The surface that the binder covers on this bacterial histidine kinase is built from helices. Small alanine side chains lie among larger leucine, tryptophan and tyrosine residues, and asparagine, threonine and arginine supply polar groups. The binder is a minibinder of 65 residues. Every structure and every effect on binding described here is computed, and none has been measured.

Target sequence: MAAYRIQIYDDDPTAALVTQRGLQALLGDEVIVQATTNANEAWLACANGNVDLLIVDPSPYGAAAALIRAVRTYRPYLPILALTAYDTPGLRARMQALGVELYAAKPIELRELAPLVSQALHQVV

Starting binder sequence: MPSKEDLEKELEFLIQAERLMDELEEKGKLPENAEEVFEEWIKMLSKADDISKANEFIEDLKKYA

Here is the predicted structure of the unmutated complex.
Amino acid sequence: MAAYRIQIYDDDPTAALVTQRGLQALLGDEVIVQATTNANEAWLACANGNVDLLIVDPSPYGAAAALIRAVRTYRPYLPILALTAYDTPGLRARMQALGVELYAAKPIELRELAPLVSQALHQVV
Amino acid sequence: MPSKEDLEKELEFLIQAERLMDELEEKGKLPENAEEVFEEWIKMLSKADDISKANEFIEDLKKYA
């Protein structure tokens, strides 16, 4: 059985690594988790069709929003999860407007994050 | 299908647009309809093979800076 591929975009390299390692360890062989601080890298991975879930930290907002818009244009059914340290009603509304329905606030325990990730990976379009 | 280079250029333009809109909004200079115009521009861009139109939107935003 081929593993699901998860792409993480987070401008903070420490946060990106922590999330990647935590999810990879918790979900094991079911997934291949990769992380980048470079929005172009995340975008190309999504555009090539090799990604089953995109996790985005929307801080800073501009690059994250651009990535989300590009993905929604070329891969309208690719699940996206926003994972933010700056949860505000304004940010939630912006993510909803961009078509991001899965949203979690940091700090979050990996055991709480993993069910959201599994839910996203098992969506059928 | 857009080429890899076109996809990369499109994202760079989208990043520029988002950053500029955020800057204008913080200064109170962002036109009220800017998000709607941006969404329509993105829809038109996805139908075209040429990303040169991305500059038009960015240049329009710069007029408010």

Each variant is made from the running best and compared with it. At the outset this is the starting design, which cannot be placed on the target with confidence.

With leucine in place of Glu18, in its first helix, the binder is predicted to bind worse. The substitution exchanges a negative charge for a branched hydrocarbon, but neither design has a reliable position on the target, so contacts cannot explain the result. The starting design remains the running best.

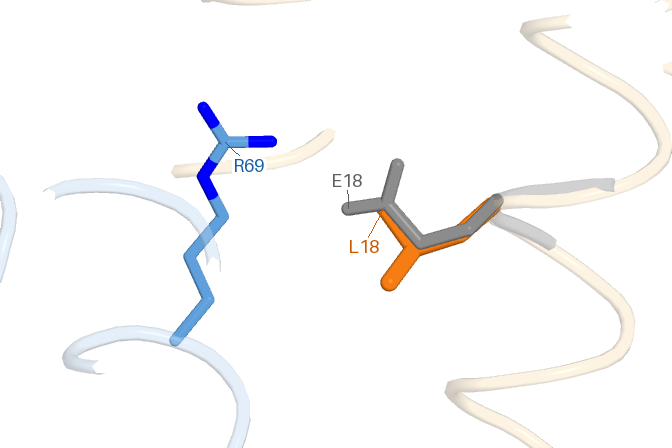
Leucine in place of binder Glu18 near target Arg69, with the old binder laid onto the new pose, the old side chain gray, the new one orange and the target blue. Here and below, any dashes link polar atoms that lie close in one sampled model; the text follows the consensus of the predictions, so the two can differ.

Leucine in place of Ile15, also in the binder's first helix, is inferior by the score and is dropped. These side chains are equal in size and differ in where they branch. The binder's placement is again uncertain, which leaves the cause unknown.

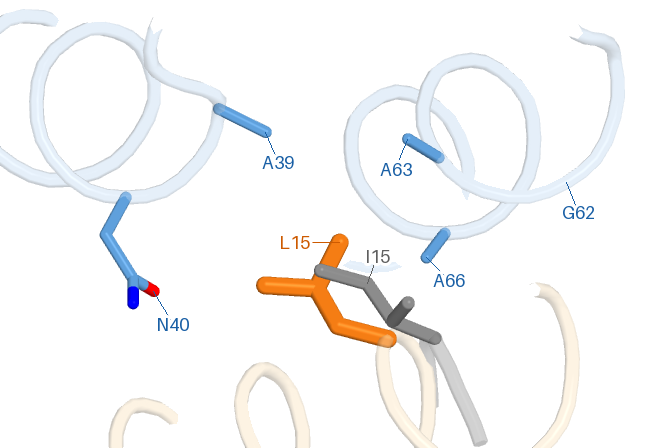
Leucine in place of binder Ile15, with target Ala39, Asn40, Gly62, Ala63 and Ala66.

A variant with phenylalanine in place of Glu10, in the same helix, is predicted to bind far better. The binder now takes a well-defined position, with the new ring against target Ala70, Thr73 and Tyr74. Alanine leaves room for a large neighbor, while the threonine methyl and tyrosine ring offer nonpolar surface, so this patch probably suits an aromatic group much more than a carboxylate that must shed water to enter. This variant becomes the running best.

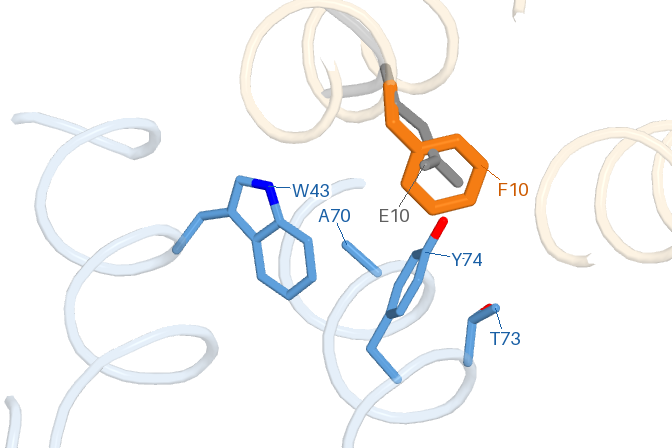
Phenylalanine in place of binder Glu10, with target Trp43, Ala70, Thr73 and Tyr74.

Glutamine in place of the binder's Glu18 is predicted to be helpful. The glutamate lies against target Gly62, Ala65, Ala66 and Arg69 and forms a salt bridge with the arginine. Glutamine stays against Gly62 and Ala65 and makes a hydrogen bond to Arg69 instead. Elsewhere, binder Ile15 reaches target Ala63, and binder Ile42 reaches Arg69. A neutral amide may be easier to bury beside these small residues while still giving the arginine a polar partner. Gln18 is carried forward alongside Phe10.

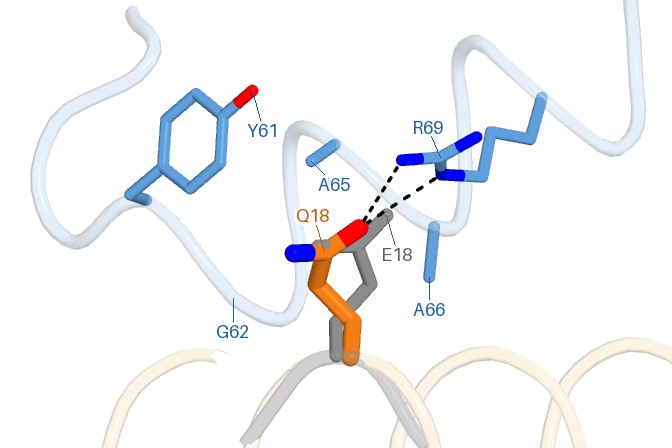
Glutamine in place of binder Glu18, with target Tyr61, Gly62, Ala65, Ala66 and Arg69.

Glycine in place of Asp22, in the binder's first helix, together with aspartate in place of Phe38, in its second, is predicted to be very harmful. Asp22 only grazes target Tyr61, Gly62 and Arg94, and glycine retains just a slight touch on Tyr61. At position 38, ring packing against target Arg69 gives way to a salt bridge. Despite some added packing by binder Phe10 and Gln18, Arg69 loses its polar bonds to binder Gln18 and Glu35, and Arg94 loses its salt bridge to binder Glu25. The disrupted network or glycine's tendency to loosen a helix could be responsible, but the substitutions cannot be judged separately. Neither is kept.

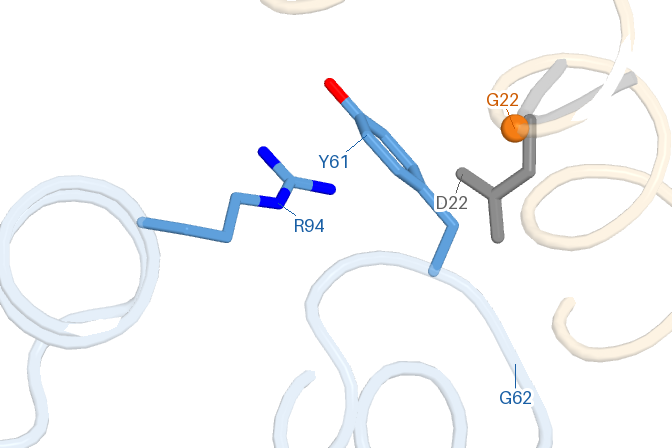
Glycine in place of binder Asp22, with target Tyr61, Gly62 and Arg94.

Methionine in place of Leu14, midway along the binder's first helix, gives a design that is predicted to bind worse. Leucine sits against target Ala66, Arg69 and Ala70, whereas methionine loses Ala70. Binder Phe10 gains contact with target Trp43, but the flexible, unbranched methionine seems to fill its own site less well. Leu14 stays.

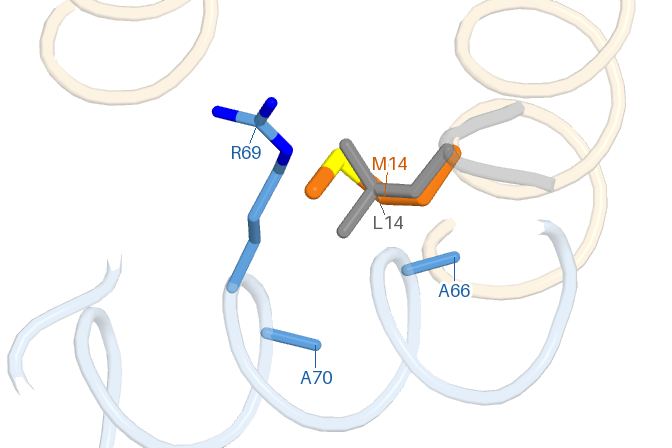
Methionine in place of binder Leu14, with target Ala66, Arg69 and Ala70.

By the score, phenylalanine in place of Leu14 is far inferior to the running best. The ring keeps the leucine's partners and adds target Thr73, and binder Phe10 again meets target Trp43. However, binder Leu11 loses target Ala39 and Ala66, and binder Ile15 loses target Ala63. The bulkier residue probably props the helix away from these alanines, gaining contact at its neighbors' expense. The variant is set aside.

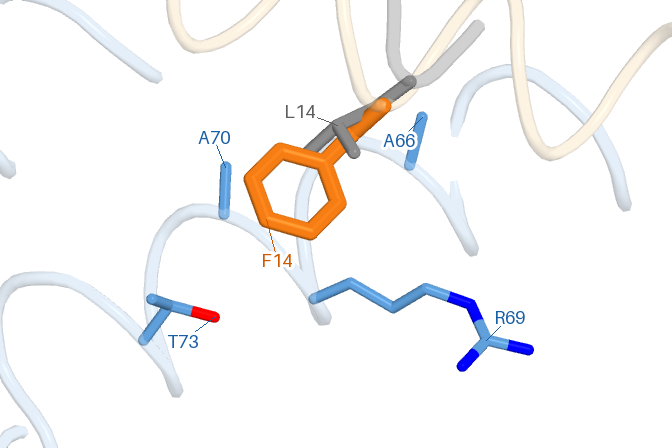
Phenylalanine in place of binder Leu14, with target Ala66, Arg69, Ala70 and Thr73.

With glutamine in place of Leu14, the binder is predicted to bind far worse. Glutamine touches target Ala66 and Ala70 but no longer Arg69, and the contact between binder Phe10 and target Trp43 appears once more. Alanine methyl groups cannot satisfy an amide's need for hydrogen bonds. Taken together, these substitutions suggest that the site favors both the nonpolar character and the compact shape of leucine, which is retained.

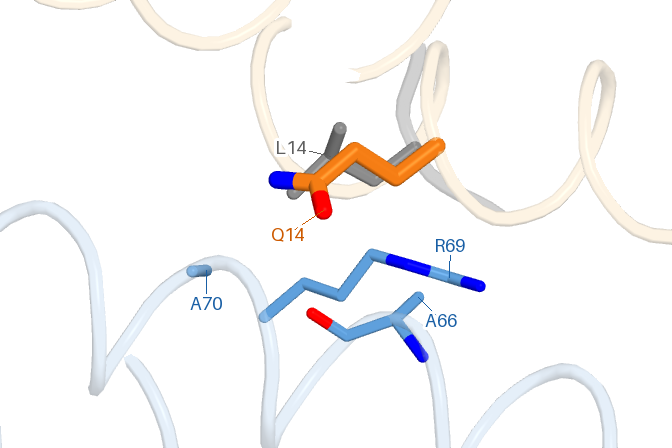
Glutamine in place of binder Leu14, with target Ala66, Arg69 and Ala70.

Valine in place of Glu35, in the binder's second helix, is predicted to be harmless, with no clear benefit. The glutamate's salt bridge to target Arg69 is reduced to a glancing contact, and binder Ile42 also parts from that arginine. The bridge may contribute little, as is common when water competes for both charges. The running best is unchanged.

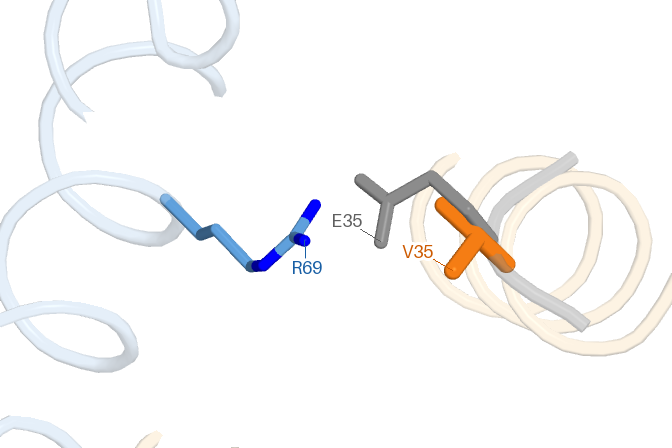
Valine in place of binder Glu35, with target Arg69.

A binder combining methionine in place of Leu11, in the first helix, with tryptophan in place of Ser46, in the second, is inferior by the score. Leu11 rests on target Ala39, Asn40, Trp43 and Ala66, and methionine exchanges Ala39 for Leu67. Ser46 touches target Tyr74, while tryptophan spreads onto Trp43 and Thr73 as well. Binder Phe10 gains Trp43, but binder Pro2 and Leu7 lose Tyr74, and binder Glu8 loses its hydrogen bond to target Asn40. The start of the binder may be displaced, although either substitution could be the cause. Both are discarded.

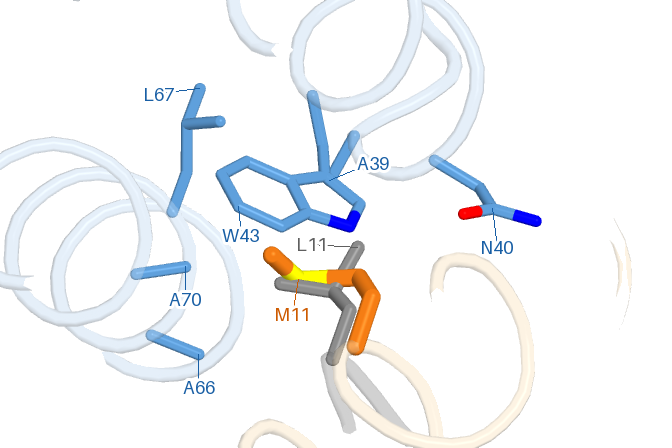
Methionine in place of binder Leu11, with target Ala39, Asn40, Trp43, Ala66, Leu67 and Ala70.

The variant with phenylalanine in place of Glu25, near the end of the binder's first helix, is predicted to bind about as well as the running best. A salt bridge with target Arg94 disappears, and the ring finds no lasting partner. This peripheral charge pair therefore appears dispensable by itself, but the ring offers no advantage and Glu25 stays.

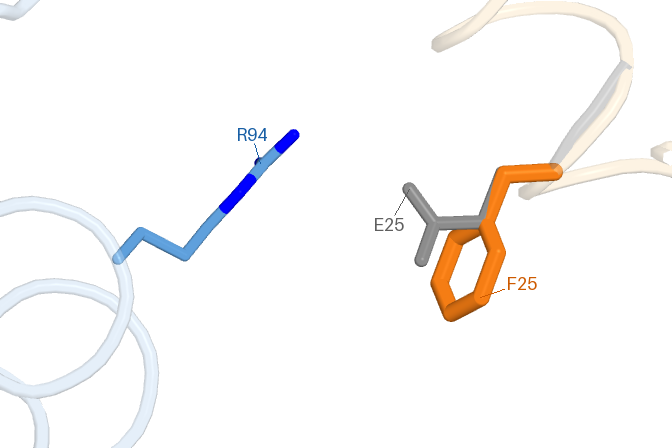
Phenylalanine in place of binder Glu25, with target Arg94.

Tyrosine in place of Asp22 and tyrosine in place of Asp49, a binder loop residue, are together predicted to be very harmful. Where Asp22 makes only slight contact, Tyr22 lies against target Tyr61 and hydrogen-bonds to it. Position 49 has no consistent target contact in either form. Binder Ser46 gains a backbone hydrogen bond with target Tyr74, and binder Gln18 shifts from target Gly62 to Ala66, while binder Glu25 and Ile42 lose target Arg94 and Arg69, respectively. These mixed changes do not readily explain so large a decline. Both aspartates remain.

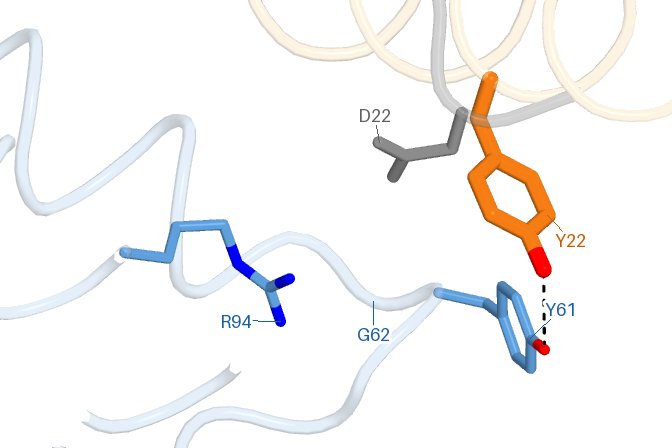
Tyrosine in place of binder Asp22, with target Tyr61, Gly62 and Arg94.

Tyrosine in place of the binder's Leu11 is roughly level with the running best by the score. The ring preserves packing against target Ala39, Trp43 and Ala66, trades Asn40 for Leu67, and adds a hydrogen bond to the backbone of Ala63. Meanwhile, binder Glu8 loses its packing against target Asn40, as does binder Ile42 against target Arg69. The site apparently has room for an aromatic residue, with gains and losses that may cancel. Leu11 is retained.

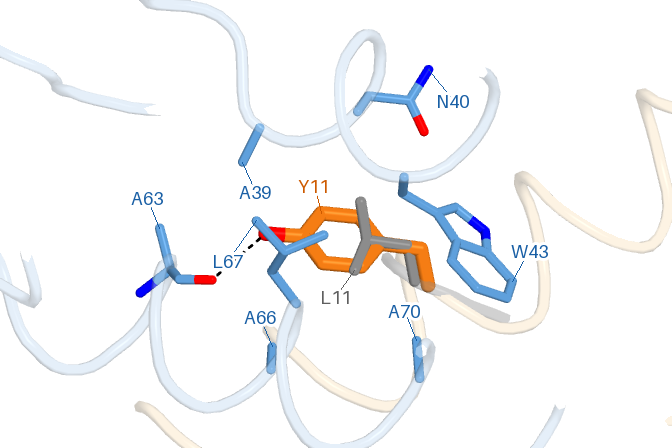
Tyrosine in place of binder Leu11, with target Ala39, Asn40, Trp43, Ala63, Ala66 and Leu67.

A binder carrying glutamate in place of Leu11 is predicted to bind far worse. Whereas the leucine nestles among target Ala39, Asn40, Trp43 and Ala66, this variant can no longer be positioned reliably. Burying a charge in that largely nonpolar site is the likely difficulty, since the uncharged methionine and tyrosine both remain seated there. The substitution is rejected.

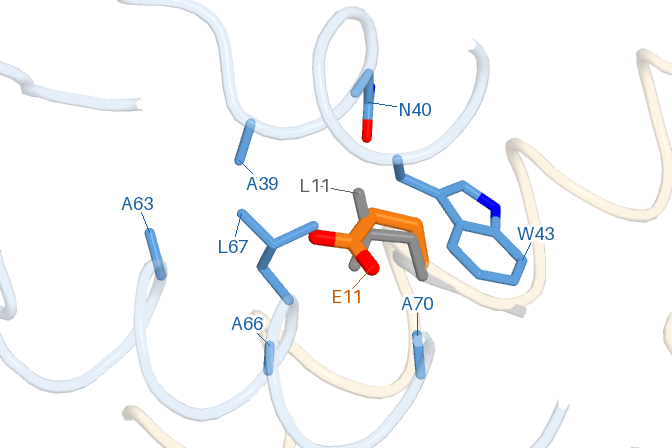
Glutamate in place of binder Leu11, with target Ala39, Asn40, Trp43, Ala63, Ala66 and Leu67.

Pairing leucine in place of Asp22 with aspartate in place of Glu35 makes the binder far inferior by the score. Leu22 settles against target Tyr61, which the aspartate only brushes. The shorter Asp35 fails to maintain the salt bridge with target Arg69, and binder Ile42 loses that arginine too. Because valine at position 35 incurs similar losses harmlessly, suspicion falls on position 22, although aspartate is also a poor helix former and neither change is tested alone. The running best stands.

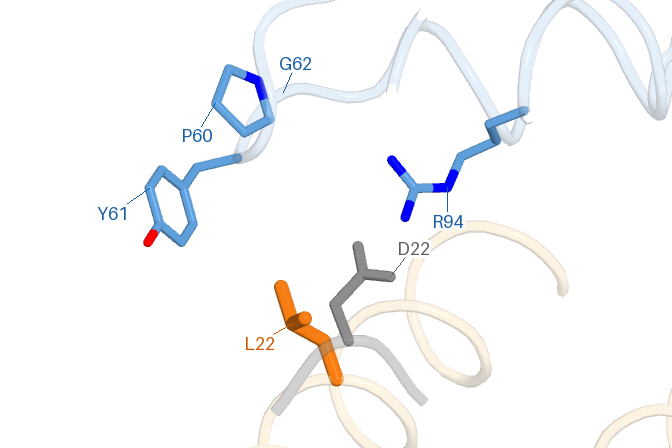
Leucine in place of binder Asp22, with target Pro60, Tyr61, Gly62 and Arg94.

With isoleucine in place of Lys4 and phenylalanine in place of Asp6, both early in the first helix, the binder is predicted to bind far better. Isoleucine lies against target Leu44, as lysine does, and Phe6 lightly touches target Tyr74, whereas aspartate has no stable partner. Binder Gln18 gains target Tyr61, and binder Ser46 gains a backbone hydrogen bond with Tyr74. Binder Leu7 loses target Ala47 and Tyr74, and binder Ile42 loses target Arg69. Exchanging charges for nonpolar groups beside hydrophobic target residues plausibly helps, but the contacts neither account fully for the size of the gain nor single out one substitution. Both enter the running best.

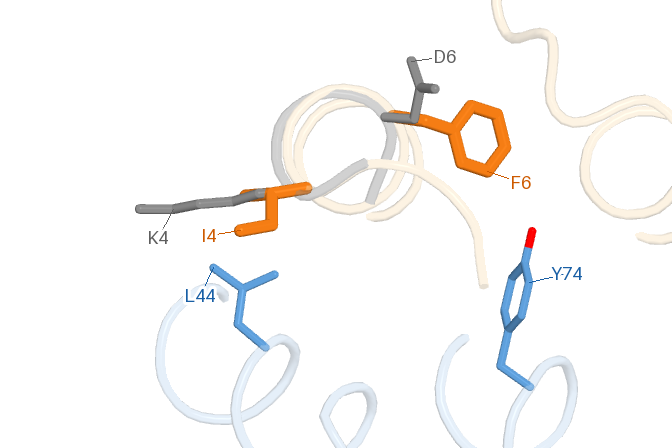
Isoleucine in place of binder Lys4 and phenylalanine in place of binder Asp6, with target Leu44 and Tyr74.

Leucine in place of Ile42, in the binder's second helix, is predicted to be very harmful. Isoleucine rests on target Thr73, while leucine meets Arg69 instead, and binder Glu39 forms a new salt bridge with that arginine. Moving the branch point may spoil the fit against Thr73 or the packing between the binder's helices, and the added charge pair evidently does not compensate. Ile42 is kept.

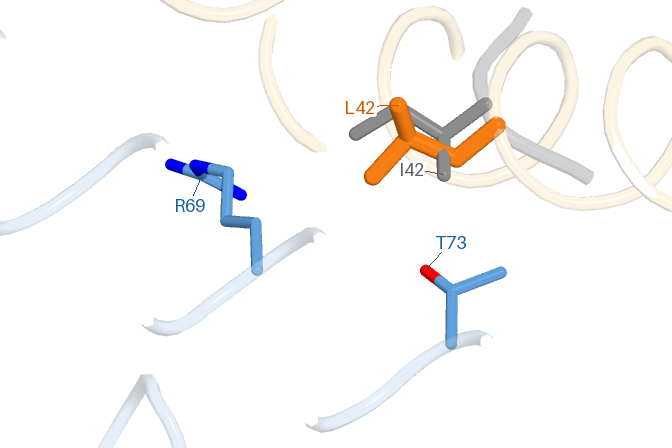
Leucine in place of binder Ile42, with target Arg69 and Thr73.

The best design overall thus carries isoleucine in place of Lys4, phenylalanine in place of both Asp6 and Glu10, and glutamine in place of Glu18. It is predicted to bind far better than the starting design, and its interface is modelled with confidence.

Final binder sequence: MPSIEFLEKFLEFLIQAQRLMDELEEKGKLPENAEEVFEEWIKMLSKADDISKANEFIEDLKKYA

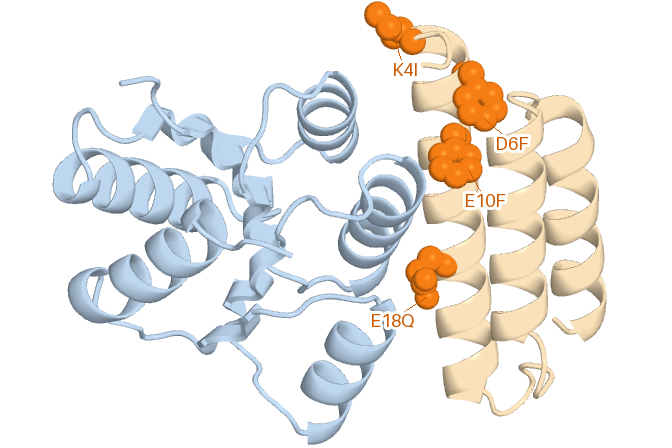
The whole final complex, with the target pale blue, the binder pale orange and the side chains that differ from the start as orange spheres.

Against this target, the predictions favor a first helix with a closely fitted nonpolar face. Phenylalanine suits binder position 10, against target Ala70, Thr73 and Tyr74. Position 11, beside target Trp43, accepts leucine or tyrosine, while position 14, over target Ala66 and Ala70, prefers leucine to every alternative tried. Isoleucine and phenylalanine at positions 4 and 6 are favored as a pair. Position 18 does best with a neutral amide that can hydrogen-bond to target Arg69, and position 42, on the second helix, with isoleucine against target Thr73.

The predictions argue against a negative charge at binder positions 10 and 11, a bulkier, more flexible or polar residue at 14, and altered branching at 15 or 42. They also counsel keeping binder Asp22 and Phe38, although these are only ever replaced alongside another residue. The salt bridges from binder Glu25 and Glu35 can each be given up at little predicted cost, so the computed preference is chiefly for side chains whose shape and polarity match the target's alanine-rich surface.